# Mutating a minibinder against a bacterial GNAT acetyltransferase

The starting design is an 86-residue minibinder that lays its second and third helices against a bacterial acetyltransferase of the GNAT family.

Target sequence: MIGIWNHEEPTYAEMVMNLQKQAYLEEAEWIGRDDLPPLFEKEVDIRKSDLIHLAETEQGELIGMLVFAMDGRTMDIHKLMVHPRYSRNKTASRLLEIAERWWIPLEITVSTAAGNKPALFFYNKHGFRKEREEEVEEGIVLAHFKKHTEREE

Starting binder: PTKEEIARLVATSFAEAFAAIQAETDDILLIARLVQEWIADFQRRIRGSGYLGGSPELEADFRRAVTKNKKVIVSYLMNKYDEENQ

Backbone model:
């Protein structure tokens, strides 16, 4: 079941925090770091977020989340998180598909660590193309991707 | 304008536009598209009008109000779509 998550509610924010920790620990292993900022976000930080939180649940469990902002018709993805037990499921694809269906962006942007190979593969597979790379810290390079969406008229 | 006036303007404008769009069609996916197009135009009109005075604080208040009201409408449409397609 996919729907908008009430992340401002303490119990629901805690569920986001727990998913976020699990998902970013997996990313940390891929890129060889243990200091990713999302690993240390607290329930209160999630509650204060102005971002849209689109969630998938399975039997009451939060298994995936797409966190994004809209500016006009541009969707900017801040986080795409999948519970490690569902990493070979199409959870990320379903979340992206539902977000595109209901927010109907003209373009989508996302940035991910250049060492996060599963994310690079996922975005390339879904029509994103790398626009540039940016070194944000010594040893950390972000790959910036954009997808131009098509709308049925 | 105050934060509260911005919130009221956005909420009232969204409610009126959503009602008008729903009066034109029962096609939920078309309603969603028309709503998103109207919202983008509304944002452009408000930003171009000088109402926010170039204030970063008022712009943030406006963006939060737009996001809040958009979430309510989209959540409603998603639920209605699921009910009709079960």
């Amino acid at each position: 079941m996919i729907g908008i998550w009430n992340h401002e509610e303490p119990t629901y924010a805690e569920m986001v925090m727990n998913l976020q920790k699990q998902a970013y620990l997996e990313e940390a292993e891929w890129i060889g770091r243990d200091d990713l900022p999302p690993l240390f976000e607290k329930e209160v930080d999630i509650r204060k977020s102005d971002l849209i939180h689109l969630a998938e649940t399975e039997q009451g469990e939060l298994i995936g989340m797409l966190v994004f902002a809209m500016d006009g018709r541009t969707m900017d993805i801040h986080k795409l998180m999948v519970h490690p037990r569902y990493s070979r499921n199409k959870t990320a694809s379903r979340l992206l598909e539902i977000a595109e269906r209901w927010w109907i962006p003209l373009e989508i942007t996302v940035s991910t660590a250049a060492g996060n190979k599963p994310a690079l593969f996922f975005y390339n597979k879904h029509g994103f193309r790398k626009e540039r790379e940016e070194e944000v810290e010594e040893g950390i390079v972000l790959a910036h991707f954009k997808k131009h969406t098509e709308r049925e008229e | 304008p105050t934060k509260e006036e911005i919130a009221r303007l956005v909420a009232t404008s969204f409610a009126e536009a959503f009602a008008a769009i729903q009066a034109e069609t029962d096609d939920i996916l078309l309603i969603a598209r028309l709503v998103q197009e109207w919202i983008a135009d509304f944002q452009r009109r408000i930003r171009g009008s000088g109402y926010l005075g170039g204030s970063p604080e008022l712009e943030a208040d406006f963006r939060r109000a737009v996001t809040k009201n958009k979430k309510v409408i989209v959540s409603y449409l998603m639920n209605k779509y699921d009910e009709e397609n079960q």

Binder residues I28, L29, A32, V74, L77, M78 and Y81 gather around the target's W102, whose backbone hydrogen-bonds to binder Q36. Binder T67 and K71 rest on the target's I52, while binder R47 and R64 form salt bridges with the target's D71 and D50, respectively.

All structures and binding changes here are computed by a model, not measured. Each step mutates the parent, the best binder so far.

## Step 1: R33->N and V74->L

Problem: Is the variant with R33->N and V74->L predicted to improve on the parent?

Solution: No, it is a large step backward. N33 still touches the target's I104, but L74 keeps only W103 of valine's target partners, losing I4 and W102. Binder L29 also leaves the target's R101. Leucine may fit this hydrophobic pocket poorly, though either mutation could be responsible.

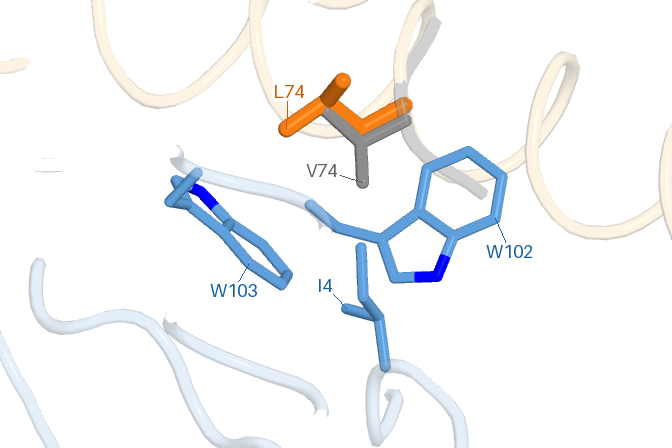
V74->L beside target I4, W102 and W103, with the old side chain gray, the new one orange and target residues blue. The close-ups each come from a single predicted structure, whose polar contacts are dashed; a bond that most other predictions lack is treated as absent in the text.

## Step 2: I28->R and L77->M

Problem: Are I28->R and L77->M a predicted gain, loss or wash?

Solution: A large loss. Both original residues lie against the target's W102, and the model cannot place the variant with confidence. A charge entering this nonpolar cluster is one possible cause, but methionine's part cannot be separated.

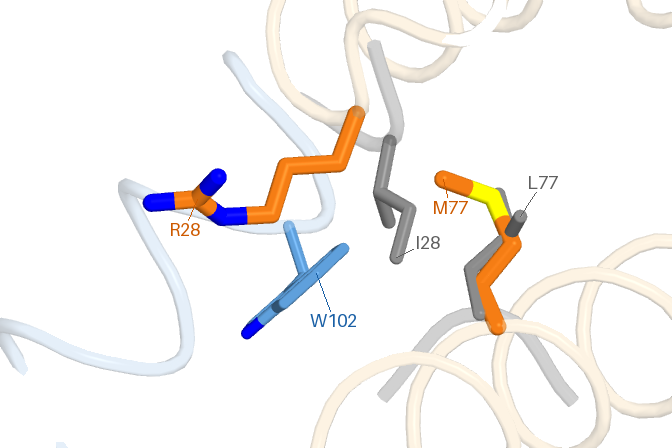
I28->R and L77->M near target W102, overlaid on the parent's pose.

## Step 3: A40->E and R64->E

Problem: Is the prediction for A40->E with R64->E better, worse or a tie?

Solution: Much worse. E40 adds a salt bridge to the target's R73, which alanine merely touches. However, E64 gives up arginine's bridge to the target's D50, perhaps repelled by it. Binder R47 also loses its bridge, and Q36 its hydrogen bond. The new charge pair does not make up for the combined changes.

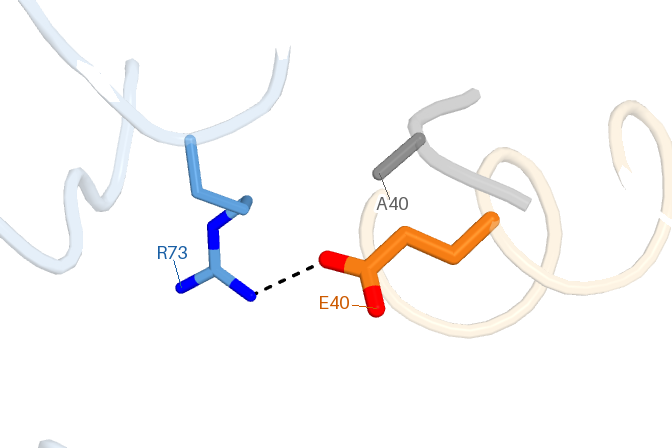
A40->E beside target R73.

## Step 4: L77->F

Problem: With L77->F introduced, is binding predicted to drop?

Solution: Yes, it is predicted to drop. Phenylalanine meets the target's W102 as leucine does, and binder M78 even gains the target's I2. The contacts do not explain the decline; the rigid ring may simply fit less well.

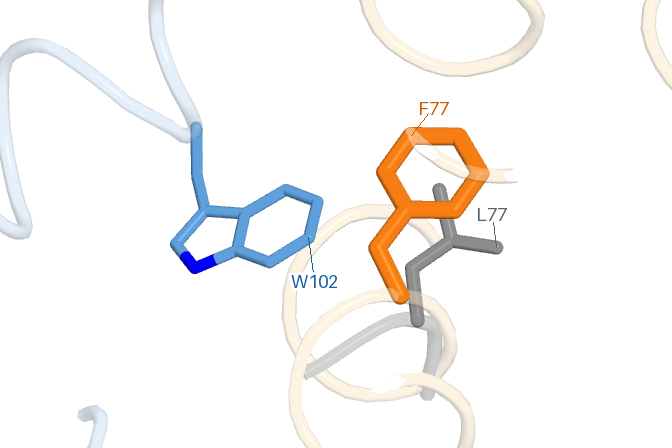
L77->F beside target W102.

## Step 5: L77->R

Problem: Does L77->R leave predicted binding better or worse than the parent's?

Solution: Far worse. Leucine covers part of the target's W102, whereas the arginine variant has no reliable pose. A long, charged side chain probably suits this nonpolar spot badly.

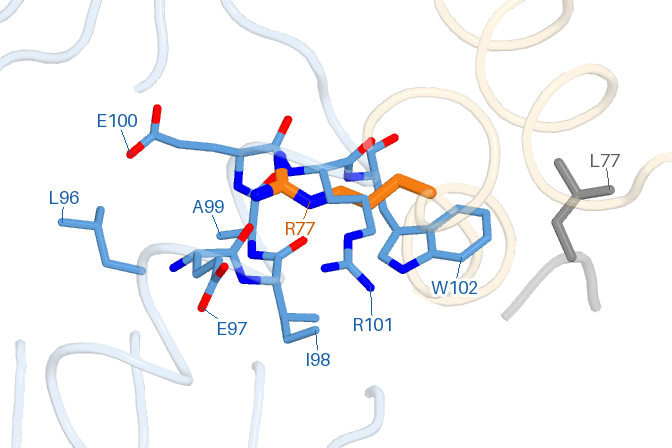
L77->R near target I98, R101 and W102, overlaid on the parent's pose.

## Step 6: L77->V

Problem: Does L77->V send predicted binding up, down or leave it flat?

Solution: Down. Valine still reaches the target's W102. Binder Q43 gains a hydrogen bond to the backbone of target G72, but binder L29 loses target R101. Since larger and smaller hydrophobic residues both fall short, leucine's particular shape seems to matter.

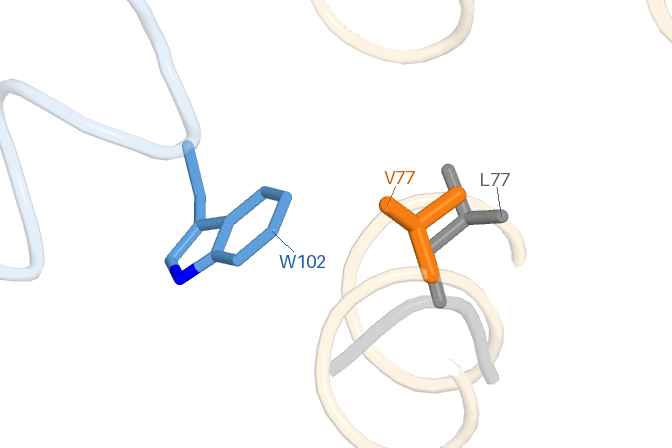
L77->V beside target W102.

## Step 7: Q36->I and Y81->R

Problem: Are Q36->I and Y81->R together predicted to be an improvement?

Solution: No, they are a major setback, leaving the binder's placement uncertain. In the parent, Q36 hydrogen-bonds to the backbone of target W102 and Y81 leans on that same residue. Isoleucine's side chain cannot form such a bond, and arginine replaces a ring with a charge. Either could matter.

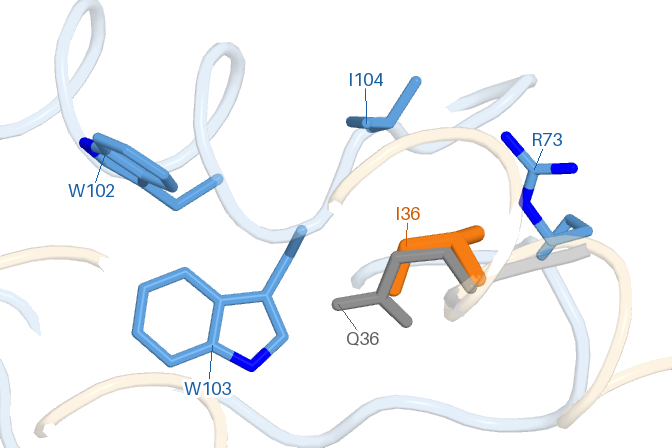
Q36->I near target R73, W102, W103 and I104, overlaid on the parent's pose.

## Step 8: A32->W

Problem: Gain, loss or wash: what is predicted for A32->W?

Solution: A loss. Alanine touches only the target's W102; tryptophan adds a hydrogen bond to its backbone and reaches W103. Binder M78 gains contacts too, but binder R33, Q36 and A40 lose their packing on target I104, W103 and R73, respectively. The bulky ring may push its own helix out of position.

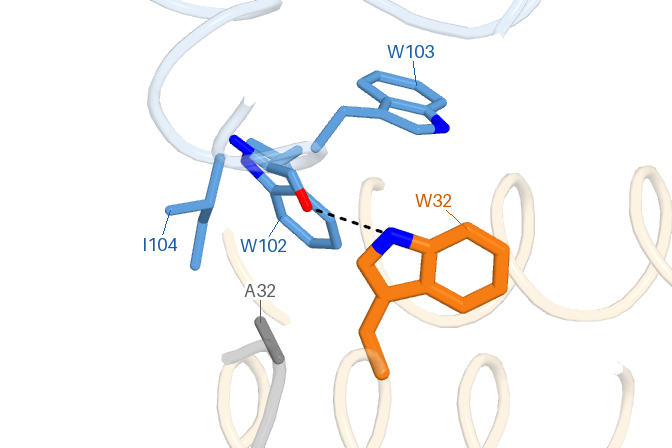
A32->W beside target W102, W103 and I104.

## Step 9: R64->H

Problem: Does the model rate R64->H better, worse or tied?

Solution: Tied, so the parent stays. Histidine replaces arginine's salt bridge to the target's D50 with a hydrogen bond. A polar partner for this aspartate appears sufficient, even without a full positive charge.

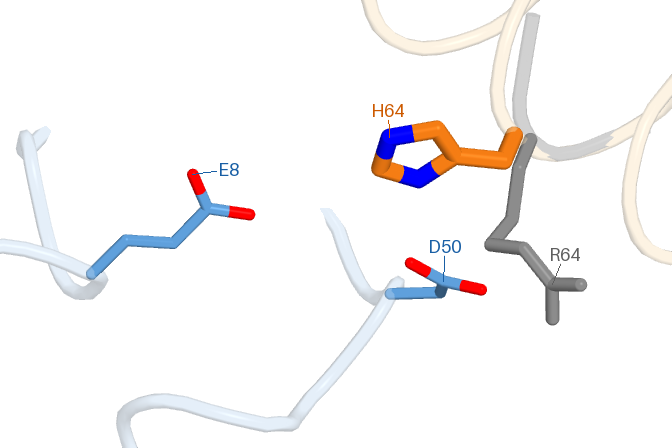
R64->H near target E8 and D50.

## Step 10: K71->M and V74->M

Problem: Suppose K71->M and V74->M are made. Is binding expected to fall?

Solution: Yes, it is predicted to fall sharply. M71 keeps lysine's contacts with the target's I4 and I52. M74 holds target W102 and W103 but loses I4, while binder M78 gains W103. The lost I4 contact echoes step 1 and hints that compact valine fits best, though neither step changes it alone.

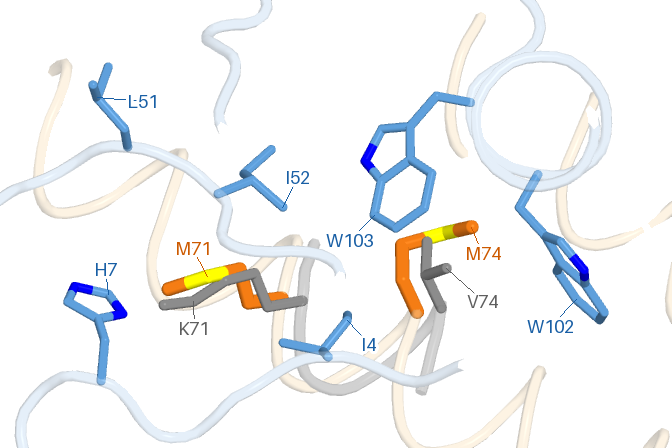
K71->M and V74->M among target I4, I52, W102 and W103.

## Step 11: Q36->W

Problem: Is the binder predicted to bind better or worse with Q36->W?

Solution: Much worse. Tryptophan preserves glutamine's hydrogen bond and packing, and adds packing on the target's W102. Farther along the helix, binder A40 loses target R73 and binder R47 loses its bridge to target D71. As in step 8, bulk seems to buy local contact at the neighbors' expense.

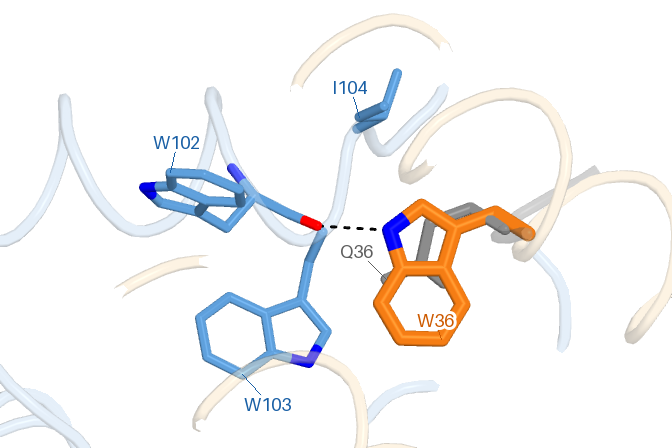
Q36->W beside target W102, W103 and I104.

## Step 12: A32->G and R47->L

Problem: Up, down or flat: where do A32->G and R47->L take predicted binding?

Solution: Down. Glycine gives up alanine's contact with the target's W102 and only grazes I104. Leucine cannot replace arginine's salt bridge to target D71 and finds no stable partner. Either loss could contribute, as could glycine's tendency to loosen helices.

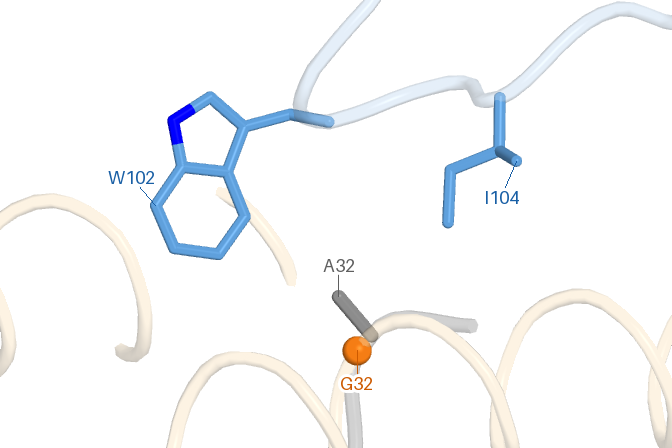
A32->G near target W102 and I104.

## Step 13: Q43->E

Problem: Does the model predict that Q43->E improves on the parent?

Solution: Yes, it is an improvement, and this variant becomes the parent. Glutamine and glutamate both just brush the target's G72, so the contacts offer no explanation. Glutamate might steady binder R47, one helical turn away, but that is conjecture.

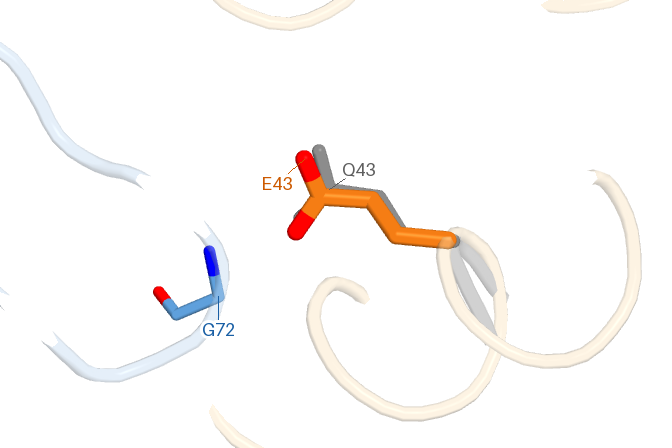
Q43->E near target G72.

## Step 14: I28->T and K70->S

Problem: Do I28->T and K70->S amount to a predicted gain, loss or wash?

Solution: A gain, and both are carried forward. Threonine keeps isoleucine's contact with the target's W102. Lysine only skims target M70 and W103, and serine makes no lasting contact. Binder A40 gains target G72, binder Q36 loses target I104, and binder E43 approaches the like-charged target D71. Removing a long lysine may let the helices settle, but this step cannot assign credit.

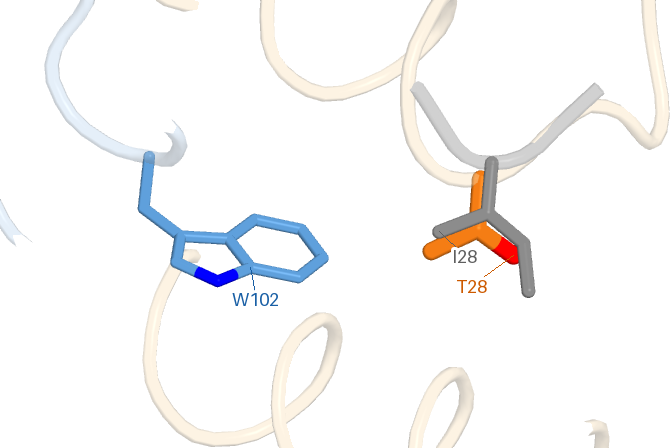
I28->T beside target W102.

## Step 15: T28->I

Problem: Better, worse or a tie: how is T28->I predicted to fare?

Solution: A tie, so T28 stays. Both branched side chains rest on the target's W102. Because undoing this mutation makes little difference, K70->S probably accounts for the previous gain.

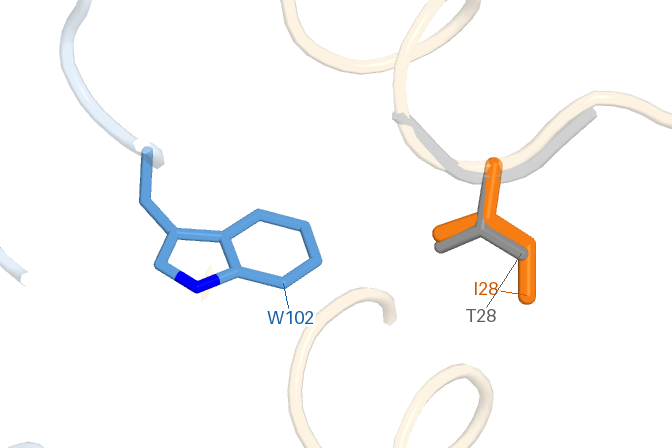
T28->I beside target W102.

## Step 16: Q36->A and E43->T

Problem: If Q36->A and E43->T are introduced, is binding predicted to weaken?

Solution: No, it is predicted to stay level, and the parent is kept. In the parent, Q36 and E43 hydrogen-bond to the backbones of target W102 and G72. Their replacements lose those bonds and barely reach the target, although T43 also removes the negative charge near target D71. The effects may cancel, but Q36's bond looks dispensable here, so poor fit may better explain the trouble with isoleucine and tryptophan.

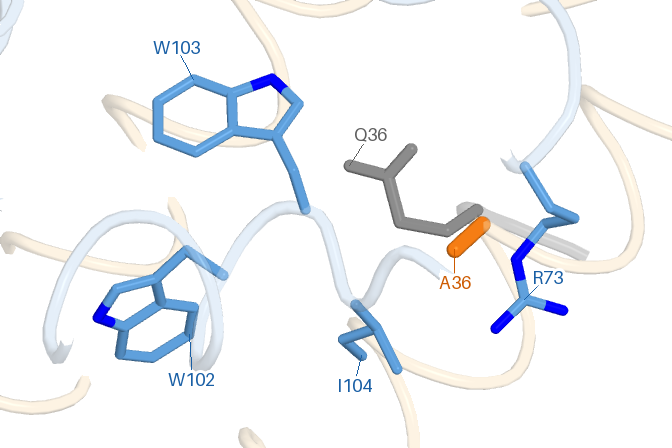
Q36->A near target R73, W102, W103 and I104.

## Step 17: E37->Q and Y81->H

Problem: Do E37->Q and Y81->H make predicted binding better or worse?

Solution: Neither; it looks about equal, and the parent stands. Position 37 stays peripheral, grazing the target's R73 and now also E152. Histidine takes over tyrosine's contact with target W102, suggesting that another flat ring can serve.

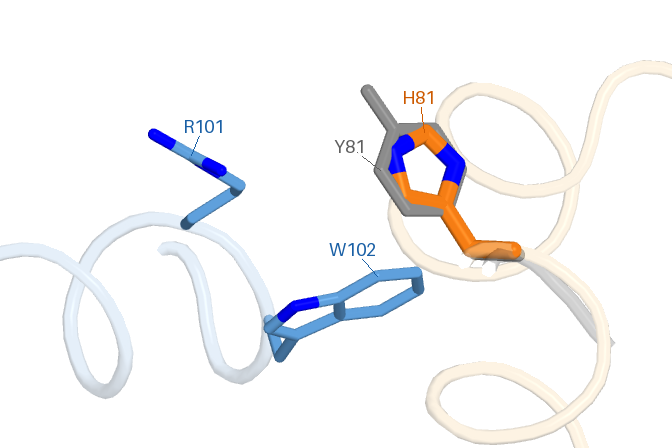
Y81->H near target R101 and W102.

## Step 18: K71->F and Y81->V

Problem: With K71->F and Y81->V, is predicted binding up, down or flat?

Solution: Far down. Lysine's flexible chain spans the target's I4 and I52, whereas phenylalanine keeps only I4. Valine still touches target W102 but has no ring to lay against it. The two effects cannot be separated.

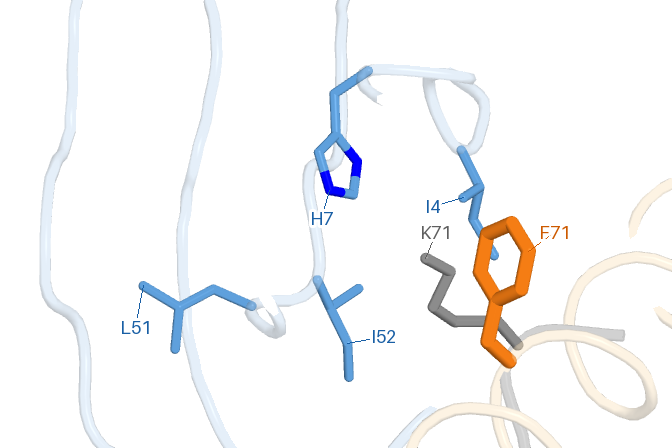
K71->F among target I4, H7, L51 and I52.

## What this target wants

The best design comes from step 14 and carries I28->T, Q43->E and K70->S. Its predicted binding is far better than the start's, and its modelled interface is confident, now including a salt bridge from binder R63 to target D71.

Final binder: PTKEEIARLVATSFAEAFAAIQAETDDTLLIARLVQEWIADFERRIRGSGYLGGSPELEADFRRAVTKNSKVIVSYLMNKYDEENQ

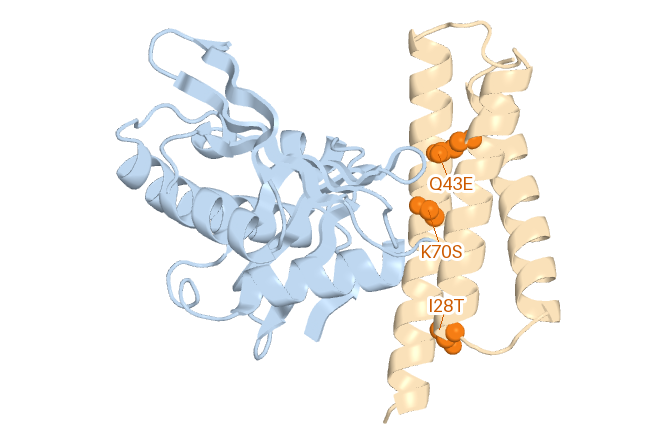
The final complex, with the target pale blue, the binder pale orange and the mutated side chains as orange spheres.

The predictions favor a snug, largely nonpolar cradle for the target's W102, formed by binder positions 28, 29, 32, 74, 77, 78 and 81. Leucine is preferred at 77 and small alanine at 32, while 28 accepts threonine or isoleucine. Paired mutations suggest keeping valine at 74, a ring at 81, and lysine at 71 across the target's I4 and I52.

Around this core, they favor binder arginines 47 and 63 facing target D71, and arginine or histidine at binder 64 facing target D50. Glutamate at binder 43 and probably serine at 70 help, despite little direct packing.

The models disfavor tryptophan at binder 32 or 36, arginine at 77, and possibly an acid opposite target D50. Added contacts tend not to pay when they dislodge the existing ones.